The target was the probable 3-mercaptopyruvate sulfurtransferase (tum1) of Schizosaccharomyces pombe.

Target sequence: MFSVGKKISFILPIKGVLQKLKDNAQKTVLLDATWYLPTDTKNGKKEYLESRLPGAQYFDIDEAKDHKNPLPHMLPPADEFASYVGKLGIDRNTNVIIYDRKGFFSSPRVFWTFKVFGHEHVFLFPNAFNAWKTEGLELETGEPRTPKPVVYEGAKLNKDLVASFDDIVKVIESPDAAGVHIVDARAHERFLGNVPESRPGLASGHIPTSINIPFTETTAAGITAPKPEEDLEKVFSSHGLTDKSVPIITSCGSGVTASVLFAALKECGFKDVRVYDESWSGYGKRANEDSSLLATGP

Starting minibinder: DLTEVEKYIIMAYWLFEFAREYLEEGKYDRALQLVNLALKYAHRAHELSKKYGHTDLAEEAKRMIEEIEKLRQEIEDAMQS

Predicted complex (target, then binder):
């Protein structure tokens, strides 16, 4: 039996996670992708070292990046991605299940990163710690194990999942003919241009033609889990996103919360979704120097 | 859907494998903590499988308990070396 027009969900409840742990034919690695804004007093690596889901490895968004690019969190080169995940014991055939302590915040960014480099056996586990505790399962504490490194072969960037600045310019130069929706995951006041950006040298406002869906509209209980699919469809349709074949580019401040929208849209069956990796961190600087790139207000 | 019994069997095996890895690294306190938790889950699976009449799962849980106890002895022996 198969589901026509709808893929098997990559967002797993705890029973789905346990089923993946049972699979003897394919290795599974749990990834803690916890990340906090630089202004936050919490530290994801420190929390991982104190406690984790049993056997979990830590994926550091700020380490697994393009170190030659001054913009935050830019995708690493494919060979550096391969080296990084290989050191975590992940090869091309590994089931990768990603969680973060906030629930559904930074784990979609890591999910998207794996998808970008062609890793298809990747899944999200929202609300992981509460679900684990509710099932009566204990966390692992103390010094984490050192995984045996493996070789990751075949990492290749999939351009169909990443948007460039040039892709954005094409859309705003021909908005009616482009037929592409640019969706901004940032808080509404940042989109409107009503508050300054925290990073210096960035314009306040948004990409012309873009619409604002703050990522929190797609989550439940704050940011602990995505909304159920039927509620997600209502969120997207209320913003005019009803045709699942129309291309969508998601953006935010630095690509983290744009990936939350990416995951929510893919769960709803949107076929062509890309993340604009530079997001406002790159675009906002250009818009500060060229007002034709900037819109403000509704 | 996973049964309550299968949940504990899966977790017992998952923890057993990491206890073995910690033993190989010489991290005996960590290995002992995980193997004891694995044993706790295996016993819970055995109790529940008997309660619910799942004969095949009860036999699997019994075999797991024996394997886990053997590993615990290996860890305890290594701690005394």
């Amino acid at each position: 039996m198969f589901s026509v027009g709808k893929k098997i969900s990559f967002i797993l409840p705890i029973k789905g996670v346990l089923q993946k742990l049972k699979d003897n034919a394919q290795k599974t690695v749990l990834l803690d992708a916890t990340w906090y804004l630089p202004t936050d007093t919490k530290n994801g690596k420190k929390e991982y070292l104190e406690s984790r889901l049993p056997g979990a490895q830590y994926f550091d968004i700020d380490e697994a990046k393009d170190h030659k690019n001054p913009l935050p969190h830019m995708l690493p080169p494919a060979d550096e991605f391969a080296s990084y995940v290989g050191k975590l014991g992940i090869d091309r055939n590994t089931n990768v299940i990603i969680y973060d302590r906030k629930g559904f915040f930074s784990s979609p960014r890591v999910f998207w990163t794996f998808k970008v480099f062609g890793h298809e056996h990747v899944f999200l586990f929202p609300n992981a710690f509460n679900a684990w505790k509710t099932e009566g399962l204990e966390l692992e504490t103390g010094e984490p194990r050192t995984p045996k490194p493996v070789v990751y072969e075949g990492a290749k960037l999939n351009k169909d999942l990443v948007a460039s600045f040039d892709d954005i310019v094409k859309v705003i130069e021909s908005p009616d003919a482009a037929g592409v929706h640019i969706v901004d995951a940032r808080a509404h006041e940042r989109f409107l241009g009503n508050v300054p950006e925290s990073r210096p040298g960035l314009a306040s406002g948004h990409i012309p033609t873009s619409i604002n869906i703050p990522f929190t509209e797609t989550t439940a209980a704050g940011i602990t889990a995505p909304k159920p699919e039927e509620d997600l469809e209502k969120v997207f349709s209320s913003h005019g996103l009803t045709d699942k074949s129309v291309p969508i580019i998601t953006s935010c401040g630095s690509g983290v919360t744009a990936s939350v929208l990416f995951a929510a849209l893919k769960e709803c069956g949107f076929k062509d979704v890309r993340v604009y990796d530079e997001s406002w961190s790159g675009y906002g600087k250009r818009a500060n120097e060229d007002s034709s790139l900037l819109a403000t207000g509704p | 859907d996973l049964t309550e019994v299968e949940k504990y069997i899966i977790m017992a095996y998952w923890l057993f494998e990491f206890a073995r890895e910690y033993l190989e690294e010489g991290k005996y306190d960590r290995a002992l903590q995980l193997v004891n938790l694995a044993l706790k889950y295996a016993h819970r699976a055995h109790e529940l499988s008997k309660k619910y009449g799942h004969t095949d799962l009860a036999e699997e849980a019994k075999r797991m308990i024996e394997e886990i106890e053997k590993l615990r002895q290996e860890i305890e022996d290594a701690m005394q070396s």

All structures and binding outcomes described here came from computation, and none was measured.

The first step swapped T to L at position 3 and F to L at position 18 of the binder, and was predicted to be neutral. In helix 1, L3 reached target K15, where threonine had made no steady contact. Binder L18 kept the phenylalanine's packing on target G55 and R145 and added P54, but binder W14 lost target L30. The starting design stayed in place.

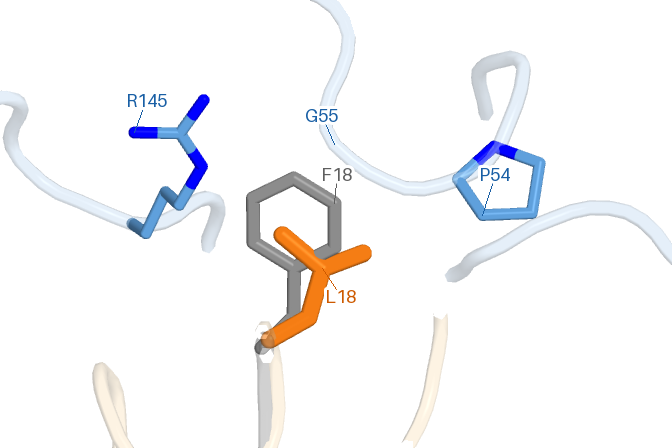
F to L at position 18 beside target P54, G55 and R145, with the old side chain gray, the new one orange and target residues blue. These views use one predicted model apiece and draw its polar contacts as dashes; some don't hold up in repeat predictions, and the text doesn't count them.

Swapping L to I at position 37, in helix 2, was expected to leave affinity about the same. Both isomers lay against target E138, suggesting that either shape fitted. Binder Q33 gained a hydrogen bond to target T141, while binder I10 lost target L18. The swap was not kept.

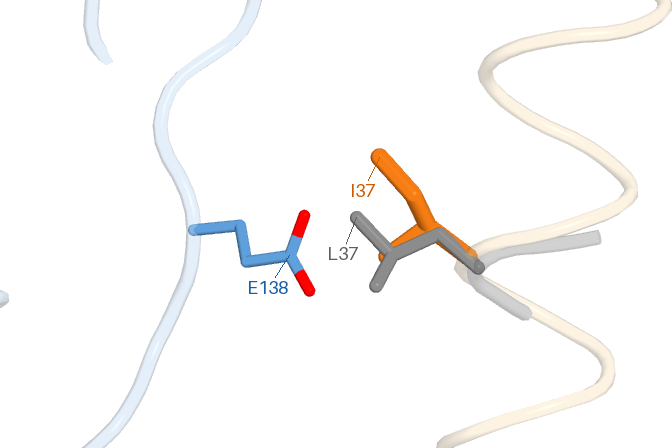
L to I at position 37, with target E138.

M to Y at position 11, together with F to L at position 18, was predicted to be deleterious. In helix 1, M11 had rested on the target's hydrophobic L18, W132 and L137. Tyrosine kept the latter two, reached target P54 and hydrogen-bonded to the backbone of target E138, but gave up target L18. Binder L18 touched target P54 and G55 without reaching R145, and binder I10 lost target L21. Flexible methionine may have suited this patch better than a rigid, polar-tipped ring, though it was not swapped alone. Both swaps were dropped.

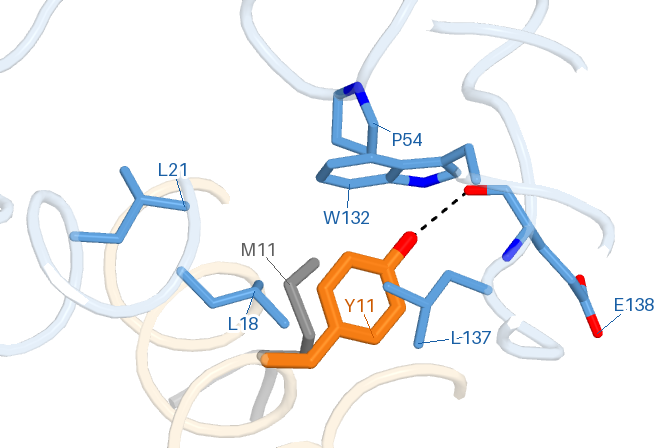
M to Y at position 11, with target L18, L21, P54, W132, L137 and E138.

The next step combined F to L at position 18, L to M at position 34 and R to L at position 72, and was expected to enhance affinity greatly. Binder L18 traded target R145 for P54 and kept G55. In helix 2, M34 lay against target E140, which leucine had not steadily reached, perhaps because methionine extends farther. Position 72, in helix 3, had no steady target contact before or after. Binder K27 and Q33 gained hydrogen bonds to target T146 and T141, respectively. No single swap could be credited, and all three entered the best design so far.

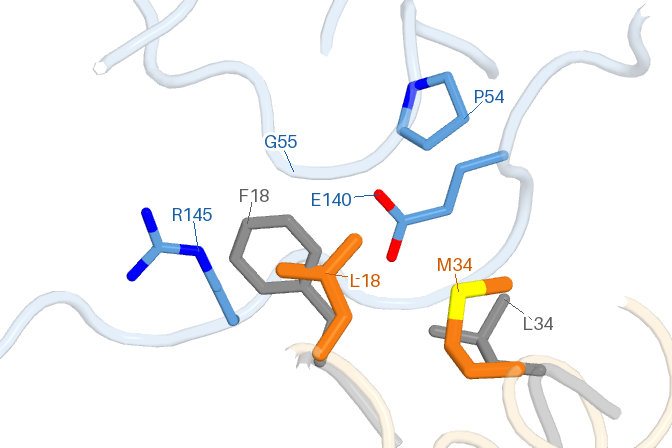
F to L at position 18 and L to M at position 34, with target P54, G55, E140 and R145.

On that design, I to M at position 10 was joined by two reversions, M to L at position 34 and L to R at position 72, and the set was predicted to be strongly deleterious. In helix 1, I10 had nestled against target L18, L21 and K22. The variant could not be placed reliably on the target, so its contacts offered no explanation. Branched isoleucine may have fitted better, but the reversions clouded that inference. The set was discarded.

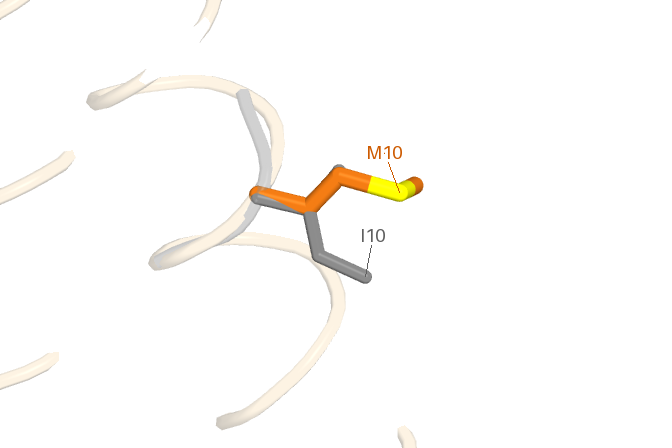
I to M at position 10, with the old binder laid onto the new pose.

L to F at position 15, with M to L at position 34 and L to R at position 72, was expected to reduce affinity. The helix 1 phenylalanine touched target P54 just as leucine had, while L34 only grazed target E140. Binder M11 lost target L18, binder L37 lost target E138, and binder Q33 lost its bond to target T141. The larger ring may have nudged its neighbours out of place. The best design so far was unchanged.

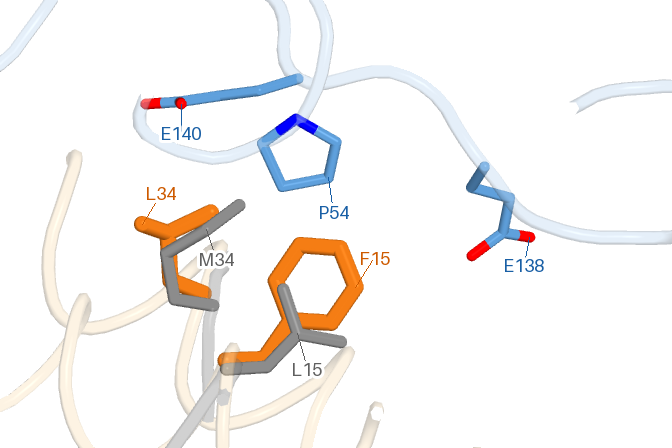
L to F at position 15 and M to L at position 34, with target P54, E138 and E140.

Y to W at position 41, again with M to L at position 34 and L to R at position 72, was predicted to be highly deleterious. From helix 2, Y41 had leaned on target L137 and hydrogen-bonded to the backbone of target E138. Tryptophan is bulkier and lacks the hydroxyl, which could have spoiled that fit, but no dependable binding arrangement emerged to show it. None of these swaps was kept.

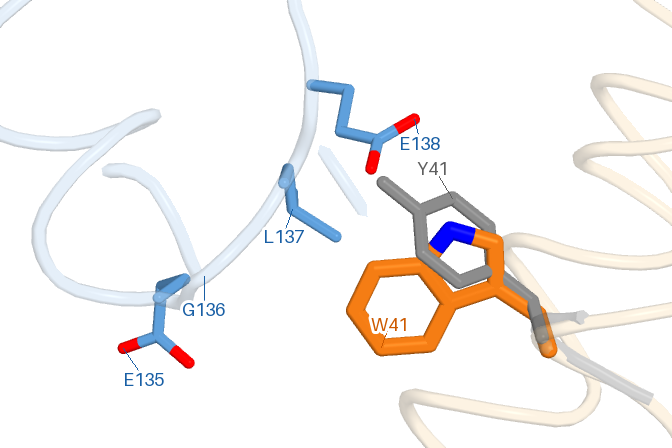
Y to W at position 41, with target E135, G136, L137 and E138.

Combining E to Q at position 17 with M to L at position 34 and L to R at position 72 was expected to reduce affinity slightly. Neither residue at position 17, in helix 1, steadily touched the target, and L34 here met target E140 as methionine had, so the contacts did not explain the decline. The variant was set aside. Unless Q17 compensated, the reversions cost little, which suggested that the accompanying swaps had driven the larger losses in the preceding steps.

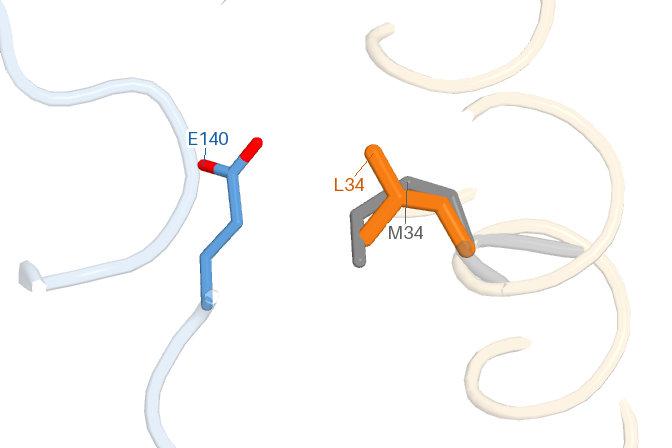
M to L at position 34, with target E140.

L to F at position 37, alongside M to L at position 34 and L to R at position 72, was expected to reduce affinity sharply. Binder L37 had rested against target E138, whereas the variant's placement was too uncertain for its contacts to be read. Since isoleucine had been tolerated here, the site may have had room for an aliphatic side chain but not a ring. The best design so far stood.

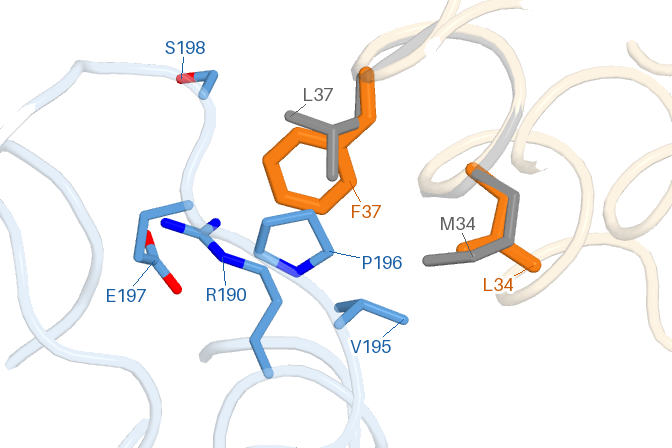
L to F at position 37 and M to L at position 34, with the old binder laid onto the new pose near target R190, V195, P196, E197 and S198.

Swapping L to I at position 15, E to Y at position 17 and M to L at position 64 was predicted to be slightly beneficial. I15 stayed on target P54, Y17 newly reached target Q26, and position 64 in helix 3 still made no steady contact. Binder E21 gained packing on target R145, and binder E25 formed a salt bridge with it. Binder W14 exchanged target T28 for A25, binder I10 lost target L21, and binder Q33 lost its bond to target T141. These trades may explain why the gain was small. All three swaps were carried forward.

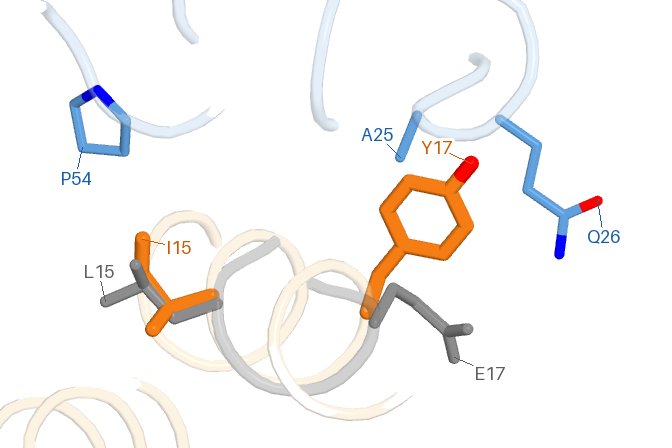
L to I at position 15 and E to Y at position 17, with target A25, Q26 and P54.

Next came Y to L at position 17, R to E at position 20 and Q to E at position 33, together expected to enhance affinity a little. L17 gave up target Q26, position 20 in helix 1 had no steady contact either way, and position 33 in helix 2 still only brushed target T141. Binder I10 regained target L21 and binder W14 returned from target A25 to T28, while binder E25 lost its salt bridge. The swapped residues' own contacts did not explain the gain, though the restored packing might have. This became the best design so far.

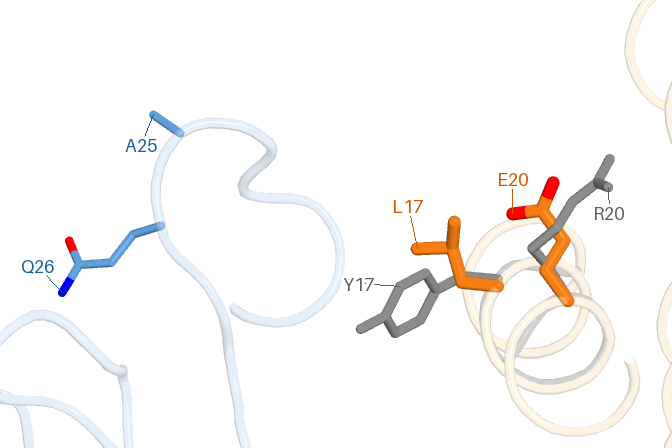
Y to L at position 17 and R to E at position 20, with target A25 and Q26.

I to L at position 15, made alone, was predicted to be neutral. Both side chains met target P54, whose nonpolar ring apparently accepted either isomer. Binder L2 gained a backbone hydrogen bond to target K15, and binder W14 lost target T28. Isoleucine was retained.

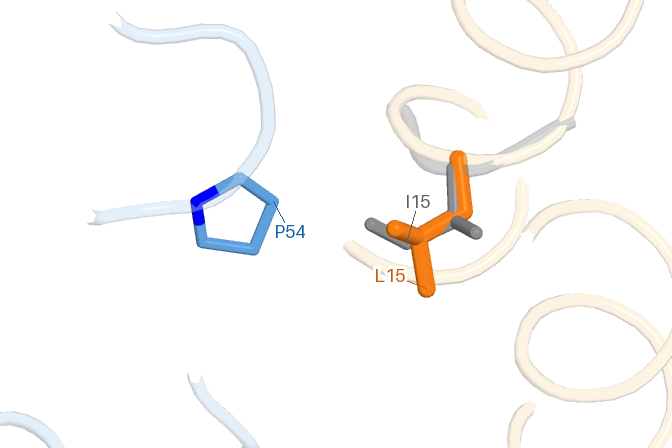
I to L at position 15, with target P54.

The single swap of Y to L at position 22 was predicted to be deleterious. From helix 1, Y22 had lain against the target loop at E140, P144 and R145, hydrogen-bonding to E140 and to the backbone of E143 and R145. Leucine kept only the packing on target R145. The loop probably needed both the broad ring and its hydroxyl, and tyrosine stayed.

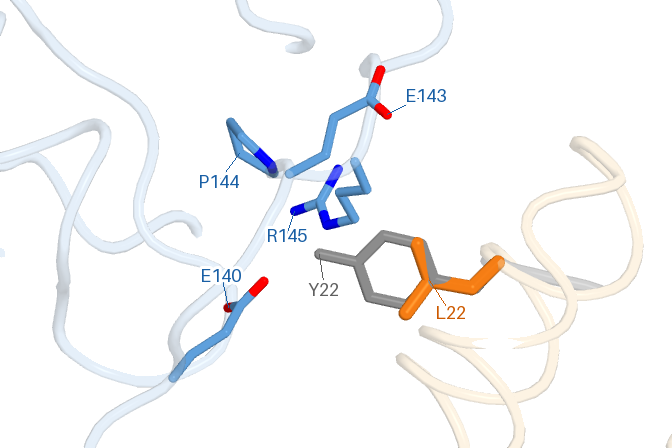
Y to L at position 22, with target E140, E143, P144 and R145.

K to L at position 7, paired with L to Y at position 37, was expected to reduce affinity greatly. In helix 1, L7 still touched target L18 and E135, but lost target L137 and the lysine's salt bridge and backbone hydrogen bond to E135. Y37 met target E138 as leucine had. Binder W14 lost its hydrogen bond to the backbone of target P54, and binder I10 lost target L21. The missing charge, the ring at position 37 or both could have been responsible, and neither swap was kept.

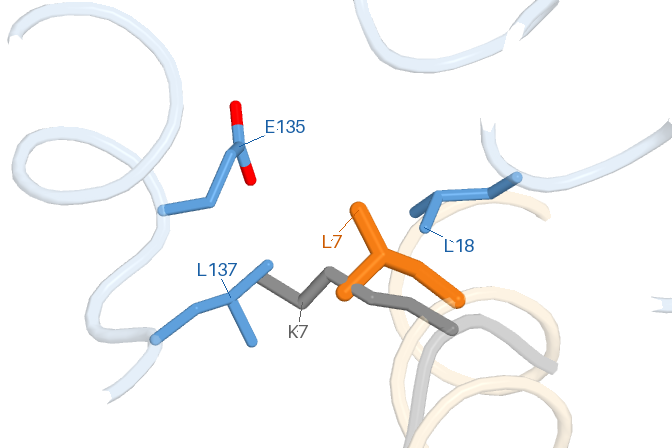
K to L at position 7, with target L18, E135 and L137.

The best design overall differed from the start by carrying I15, L17, L18, E20, E33, M34, L64 and L72. Together these were expected to enhance affinity greatly, and the interface was modelled with confidence.

Final sequence: DLTEVEKYIIMAYWIFLLAEEYLEEGKYDRALEMVNLALKYAHRAHELSKKYGHTDLAEEAKRLIEEIEKLLQEIEDAMQS

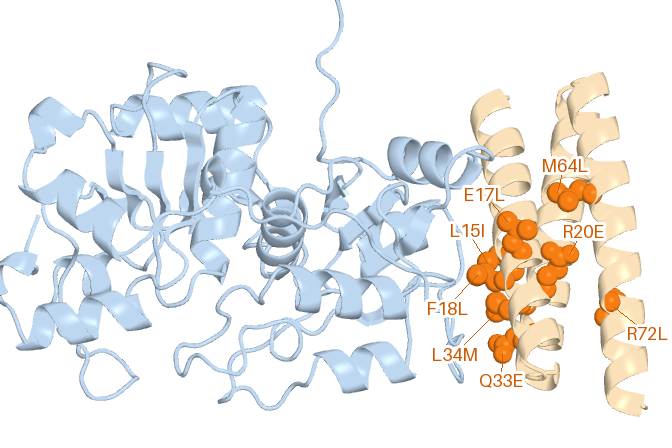
The final complex, with the target pale blue, the binder pale orange and side chains that differ from the start as orange spheres.

The predictions favored a binder whose helix 1 laid hydrophobic I10, M11 and W14 across the target patch of L18, L21, W132 and L137, with positive K7 paired to target E135. Target P54 accepted leucine or isoleucine from binder position 15 and leucine from position 18. Along the target loop from L137 to T146, the favored designs offered tyrosines at positions 22 and 41 for packing and hydrogen bonds, and methionine at position 34. They also matched the loop's charges, setting binder K27, R30 and K40 against target E143, E140 and E138, respectively, and binder E21 against target R145.

The clearest thing to avoid was leucine in place of binder Y22. The predictions also disfavored aromatic rings at binder positions 11, 15 and 37, tryptophan at 41, methionine at 10 and loss of the lysine at 7, although each of these was tried only alongside other swaps.